Client: My target is a metal-binding protein from Pseudomonadota: MSRQWTLLGADGQPFLSDRPGSLGGHRRSHIYGRLDCPVALRLIAKGHDLRRNRVFFLDEVSACAAGYRPCARCLPEAYKRWKADLGDMD

My starting nanobody is: QVQLVESGGGLVQAGGSLRLSCAASGSIRGINAMGWYRQAPGKERELVAAIIRFNPSTYYADSVKGRFTISRDNAKNTVYLQMNSLKPEDTAVYYCAAQKAGSPSAYWGQGTQVTVSS

This is the structural model for those sequences.
């Protein structure tokens, strides 16, 4: 039996995947980022709440469709595009 | 309040094509992604395709890969679903959905019927 991981899908619902997630997210802040994001790792080390509220996505479209936005620190290019697009909708 | 207006549905023979459109209006600031779901009678709603507004990232369900193409026109706040090589199993009500960053739920259109006859 292959290992499975619980990921969050583009519809915001958990599902079982044969692949591990490529992105991490914080369920309460709705920010997604790299698995090795230093901000996320530091917050996990500081408290149980972030550790218990960490979610994982296969890809960026899944994270965005689930209502998450890119982390400014570990995904600066995606964040800049997200921010610019936000301003253009004004 | 986001309003989503779908168009382009209808009746088509198997092997044919249809192009769905979904225009977003109202309080659209913060929409990160838009997409299409479909629901056939007696089945659960399934995500068909999705696209991000700020990156060229797309998702397709396995059942439609190679046949359907999602695209966007951000200036018009509109997404399109080009549906080629249609099959009877594609028959469903197709719903446009839009997701804002930080919102717990998506906004939904009223749906448009797509019927593919054999």
């Amino acid at each position: 039996m292959s290992r499975q991981w619980t990921l969050l899908g583009a519809d915001g619902q958990p599902f079982l995947s044969d692949r591990p997630g490529s992105l991490g997210g914080h369920r309460r802040s709705h920010i997604y980022g790299r698995l090795d994001c230093p901000v996320a790792l530091r917050l996990i080390a500081k408290g149980h709440d972030l550790r218990r509220n960490r979610v994982f996505f296969l890809d960026e479209v899944s994270a965005c469709a689930a209502g998450y936005r890119p982390c400014a620190r570990c995904l600066p290019e995606a964040y800049k595009r997200w921010k610019a697009d936000l301003g253009d909708m004004d | 309040q986001v309003q989503l207006v779908e168009s382009g549905g209808g009746l088509v023979q198997a092997g044919g094509s249809l192009r769905l459109s979904c225009a977003a209006s109202g309080s659209i600031r913060g929409i990160n992604a838009m997409g299409w779901y479909r629901q056939a009678p007696g089945k659960e709603r399934e995500l068909v395709a999705a696209i991000i507004r700020f990156n060229p990232s797309t998702y397709y369900a396995d059942s439609v890969k190679g046949r359907f193409t999602i695209s966007r026109d951000n200036a018009k706040n509109t997404v399109y679903l080009q549906m080629n090589s249609l099959k009877p199993e594609d028959t469903a009500v197709y719903y446009c959905a839009a997701q804002k960053a930080g919102s717990p739920s998506a906004y939904w259109g009223q749906g448009t019927q797509v019927t593919v006859s054999s």

How does it sit?

Consultant: All structures and outcomes here are computed predictions, not laboratory measurements. Numbering runs sequentially along each chain, without an antibody scheme.

The binder's Ala33, Ile52, Tyr59 and Gln99 lie along the target helix spanning Glu60 to Ala66. Its Phe54 reaches between that helix and a second carrying Arg81 and Trp82. Binder Arg29 and Arg53 form salt bridges with target Asp90 and Asp85, respectively.

Client: What about lysine in place of Ile52, in the binder's CDR2?

Consultant: Ile52 rests against target Glu60, Val61 and Cys64. This design comes out far behind in the prediction, with no reliable pose. A long, charged side chain probably suits this largely nonpolar spot poorly.

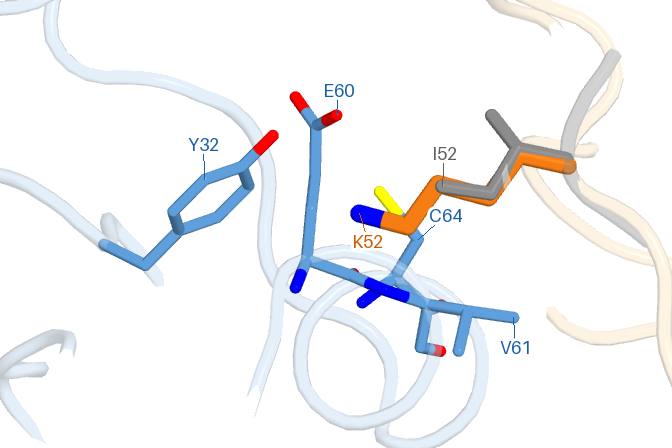
Lysine (orange) in place of Ile52 (gray), overlaid on the earlier pose beside target Glu60, Val61 and Cys64 (blue). The close-ups each come from a single predicted structure, whose polar contacts are dashed; the description keeps to bonds found in a majority of the models.

Client: And tyrosine in place of Ile52, against that same patch?

Consultant: It is predicted to diminish binding greatly, again leaving the placement uncertain. The ring may be too bulky so close to the helix.

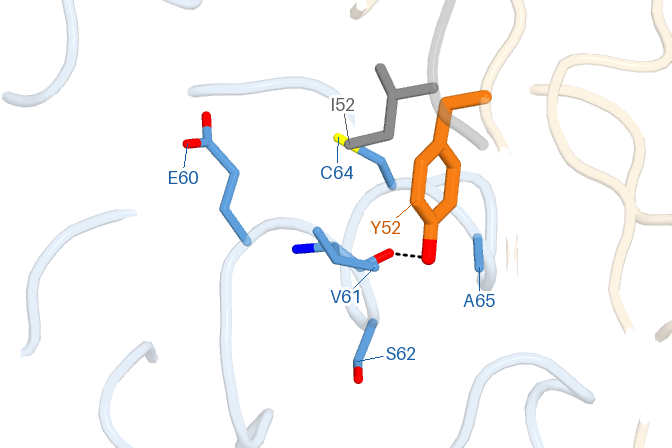
Tyrosine in place of Ile52, with target Glu60, Val61 and Cys64.

Client: In CDR3, how does leucine in place of Gln99 fare?

Consultant: Gln99 lies against target Ala65, Ala66 and Gly67, where the helix ends. Leucine falls far behind in the prediction, and no trustworthy pose emerges. Helix ends expose backbone carbonyls, which may need a polar partner.

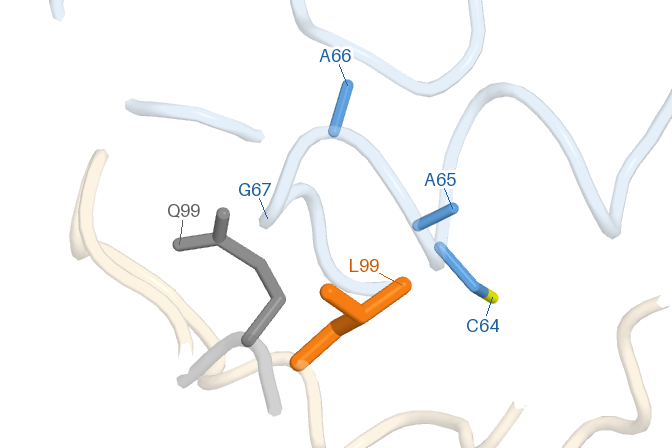
Leucine in place of Gln99, with target Ala65, Ala66 and Gly67.

Client: And arginine in place of Gln99, at that same helix end?

Consultant: That is predicted to boost binding, and it becomes the working design. Arginine keeps those contacts and adds a hydrogen bond to the target's Ala66 backbone, the likely source of the gain. Binder Asn32 loses its hydrogen bond to target Trp82.

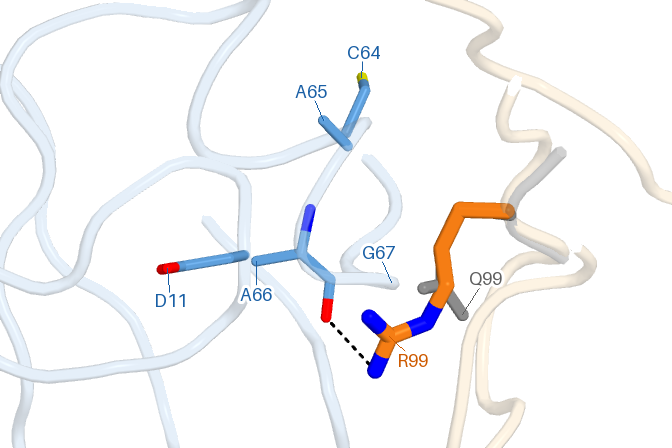
Arginine in place of Gln99, with target Asp11, Ala65, Ala66 and Gly67.

Client: What does phenylalanine in place of Asn55 do?

Consultant: This CDR2 asparagine hydrogen-bonds to target Glu60 and Arg81. Predicted binding is about level, so Asn55 stays. The ring lies against target Glu60, Cys64, Ala78 and Arg81, and that packing may offset the lost hydrogen bonds.

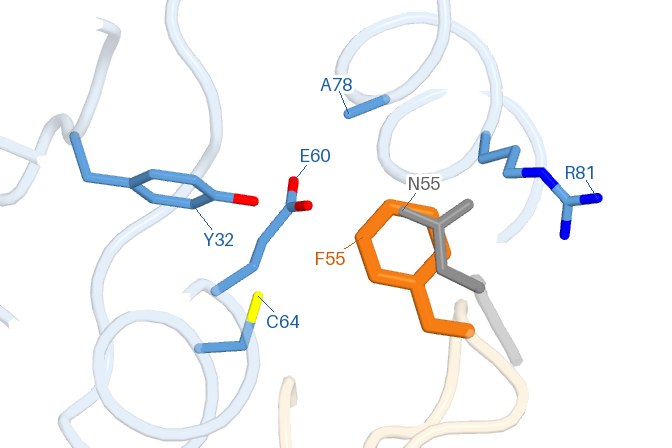
Phenylalanine in place of Asn55, with target Glu60, Cys64, Ala78 and Arg81.

Client: In CDR1, what about phenylalanine in place of Arg29?

Consultant: Arg29 touches target Leu86 and Met89 and pairs with Asp90. The substitution is predicted to diminish binding sharply. Phenylalanine still meets both nonpolar residues but loses Asp90, suggesting that the charge pairing matters.

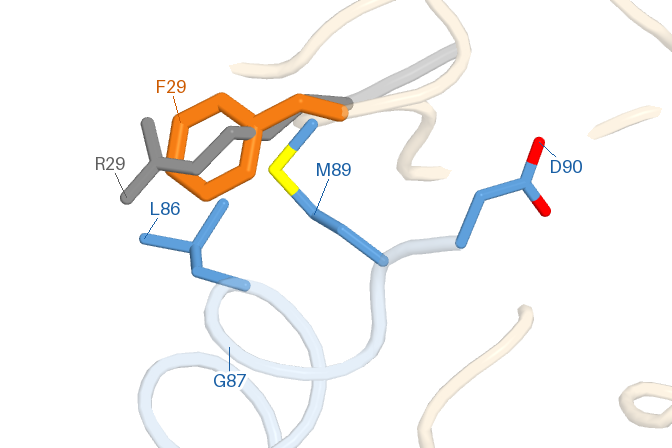
Phenylalanine in place of Arg29, with target Leu86, Met89 and Asp90.

Client: And next door, lysine in place of Gly30?

Consultant: Gly30 only grazes target Leu86 and Met89. The prediction puts this design far behind the working design. Lysine contacts Leu86, while binder Arg29 loses its packing against target Asp90. A side chain here may crowd the loop or disturb a shape that glycine allows.

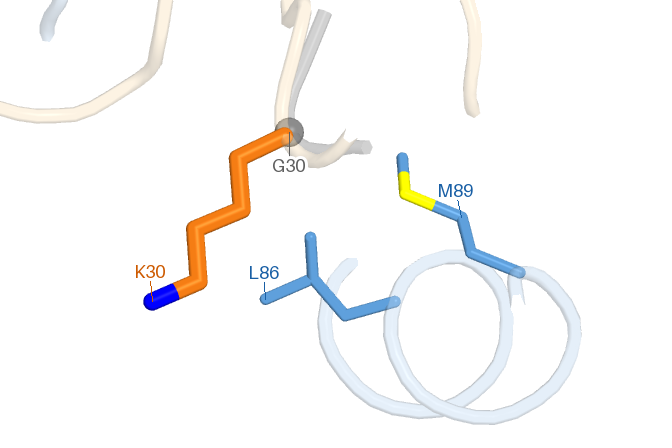
Lysine in place of Gly30, with target Leu86 and Met89.

Client: How about threonine in place of Ile28, with valine in place of Ile52?

Consultant: Ile28, in CDR1, brushes target Met89, and Ile52 sits on target Glu60, Val61 and Cys64. Together they leave predicted binding about unchanged, and the pair is not kept. Valine preserves the helix contacts, apparently fitting there, while threonine has no lasting partner. Binder Arg29 loses its salt bridge and binder Asn32 regains its bond to target Trp82, so opposing effects may cancel.

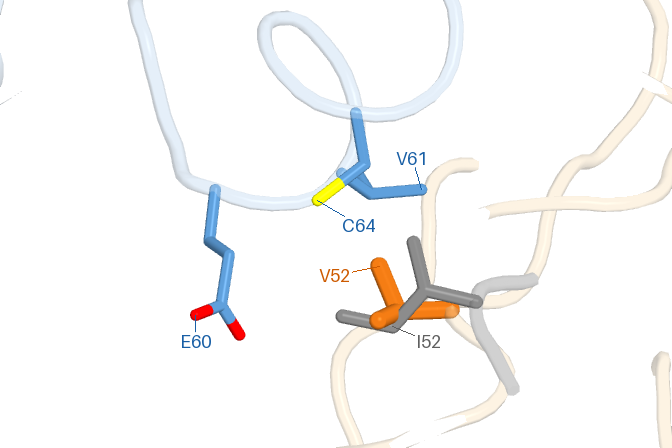
Valine in place of Ile52, with target Glu60, Val61 and Cys64.

Client: What happens with valine in place of Ala101?

Consultant: This CDR3 alanine scarcely reaches target Gly67, Arg69 and Trp82. Valine comes out ahead in the prediction and joins Arg99 in the working design. It settles against target Arg69, probably filling space that alanine leaves open. Hydrogen bonds also appear from binder Asn32 to target Trp82 and from binder Arg99 to the target's Asp11 backbone.

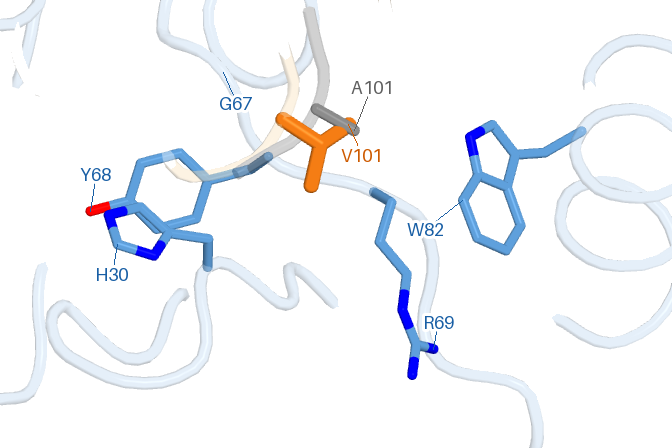
Valine in place of Ala101, with target Gly67, Arg69 and Trp82.

Client: And isoleucine in place of Asn32, with valine in place of Ile52?

Consultant: Asn32, in CDR1, touches target Cys64 and hydrogen-bonds to Trp82 and the Tyr68 backbone, while Ile52 covers its helix patch. The pair is predicted to boost binding, and both are carried forward. Ile32 nestles against target Cys64, Arg69 and Trp82, Val52 keeps target Val61 and Cys64, and binder Val101 now meets Trp82 too. A continuous nonpolar surface may outweigh the lost hydrogen bonds, though neither substitution can take the credit alone.

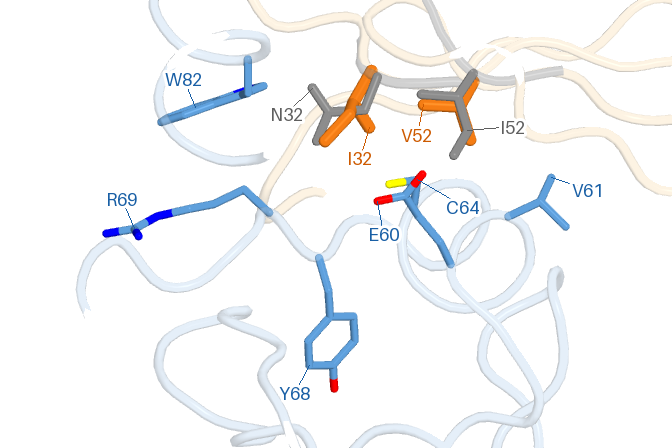
Isoleucine in place of Asn32 and valine in place of Ile52, with target Val61, Cys64, Arg69 and Trp82.

Client: What about phenylalanine in place of Arg29, with tyrosine in place of Arg99?

Consultant: Arg29 pairs with target Asp90, and Arg99 bonds to the target's Ala66 backbone. This design comes out behind in the prediction. The rings touch target Leu86 and Ala65, respectively, but both polar links are gone. That plausibly explains the drop, although each one's share is unknown.

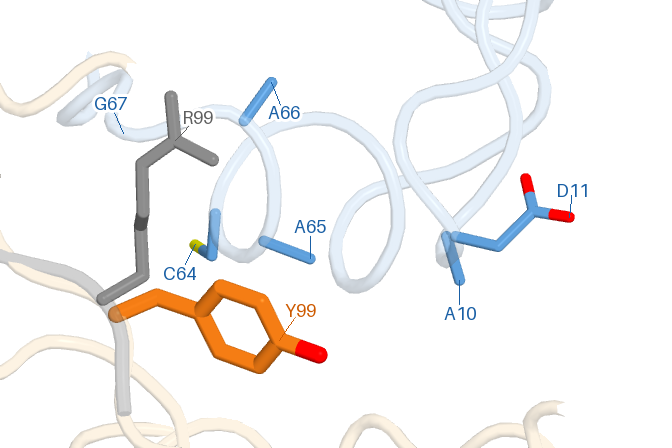
Tyrosine in place of Arg99, with target Ala65, Ala66 and Gly67.

Client: And phenylalanine in place of Ala33, with lysine in place of Thr58?

Consultant: Ala33, in CDR1, rests on target Cys64 and Ala65, while Thr58, in CDR2, skims target Val61. The combination is predicted to diminish binding. Both new residues keep the same partners, and binder Phe54 loses touch with target Glu60. The ring may crowd the helix, but the contacts give no clear explanation.

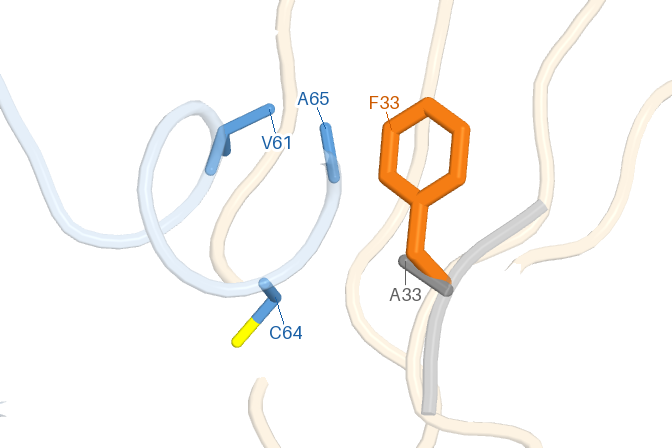
Phenylalanine in place of Ala33, with target Val61, Cys64 and Ala65.

Client: How about glycine in place of Asn55, with alanine in place of Val101?

Consultant: Asn55 bonds to target Glu60 and Arg81, and Val101 leans on target Arg69 and Trp82. In the prediction, this lands behind the working design. Glycine makes no stable contact, while alanine keeps the same neighbors with a smaller side chain. Either loss of surface could be responsible.

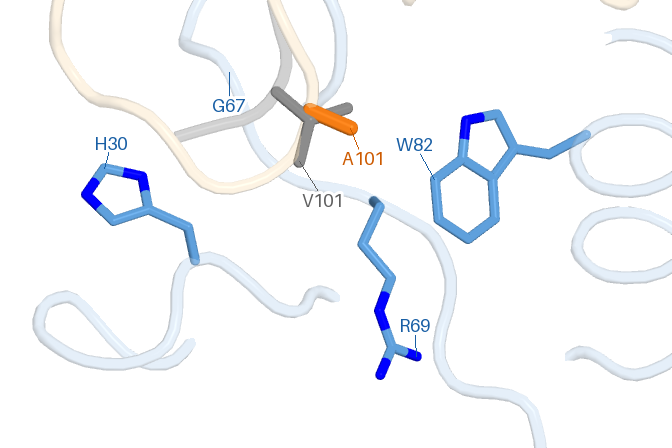
Alanine in place of Val101, with target Arg69 and Trp82.

Client: And serine in place of Asn55, facing those same target residues, Glu60 and Arg81?

Consultant: Predicted binding hardly moves, so asparagine remains. Serine keeps only the hydrogen bond to Glu60, suggesting that the one to Arg81 is dispensable.

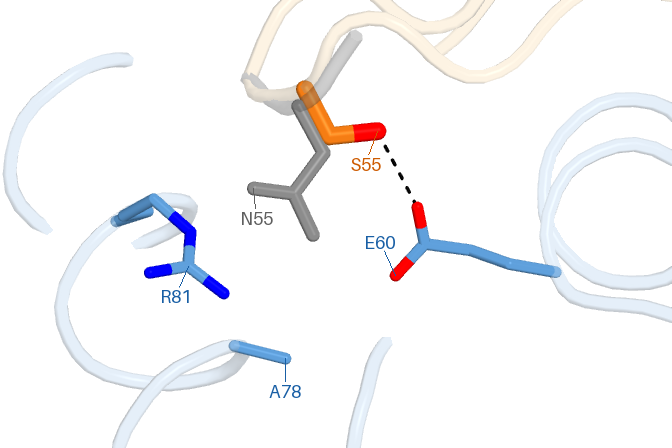
Serine in place of Asn55, with target Glu60, Ala78 and Arg81.

Client: What does aspartate in place of Gly102 do?

Consultant: This CDR3 glycine makes a backbone-to-backbone hydrogen bond with target Gly67. The design comes out roughly even in the prediction and is not adopted. Aspartate keeps that bond and adds one to target His30, a gain perhaps cancelled by the cost of stripping water from its charge.

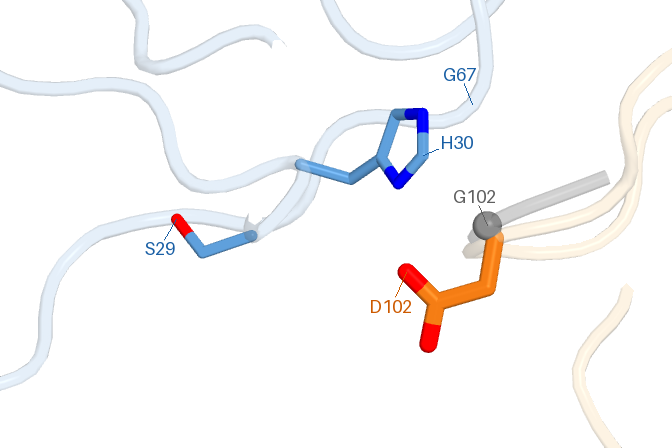
Aspartate in place of Gly102, with target His30 and Gly67.

Client: And glycine in place of Pro56?

Consultant: Pro56, in CDR2, has no consistent contact with the target. Predicted binding stays much the same, so proline is retained. Glycine finds no partner either, and the contacts that shift elsewhere seem to balance out.

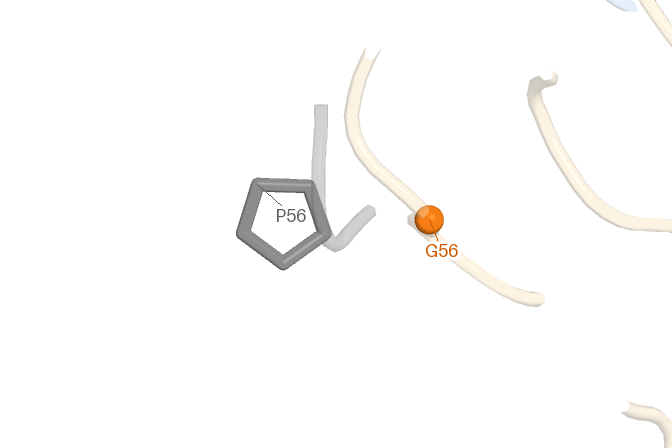
Glycine in place of Pro56, with no target residue near enough to draw.

Client: Which design is best overall?

Consultant: The one with isoleucine in place of Asn32, valine in place of Ile52, arginine in place of Gln99 and valine in place of Ala101. It comes out far ahead of the start in the prediction, with a confidently modelled interface.

Its sequence is: QVQLVESGGGLVQAGGSLRLSCAASGSIRGIIAMGWYRQAPGKERELVAAIVRFNPSTYYADSVKGRFTISRDNAKNTVYLQMNSLKPEDTAVYYCAARKVGSPSAYWGQGTQVTVSS

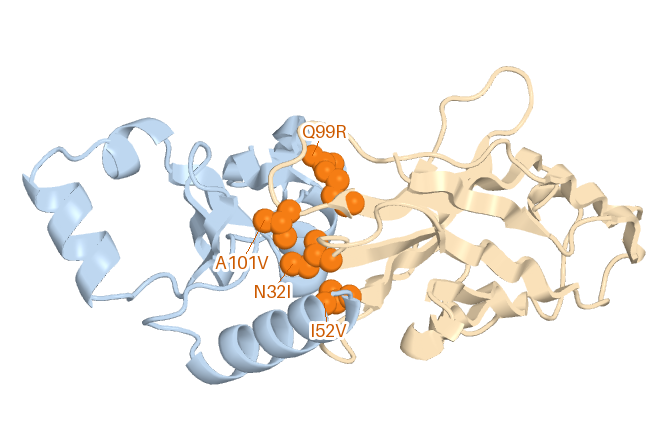
The final complex, with the target pale blue, the binder pale orange and the substituted side chains as orange spheres.

Client: So what does this target want from a binder?

Consultant: The predictions favor a snug nonpolar center. Binder Ile32, Ala33, Val52, Phe54 and Val101 cover the target surface around Val61, Cys64, Arg69 and Trp82. Position 52 suits a branched aliphatic side chain, isoleucine or valine.

Around that center, they favor polar anchors: binder Arg29 at target Asp90, and binder Arg99 at the target's Ala66 backbone. Binder Arg53 also pairs with target Asp85, although it and Phe54 are never varied. Binder positions 55, 56 and 102 tolerate some change without predicted gain.

They argue against lysine or tyrosine at binder position 52, leucine at 99, lysine at 30, and trading the charge at 29 for a nonpolar ring.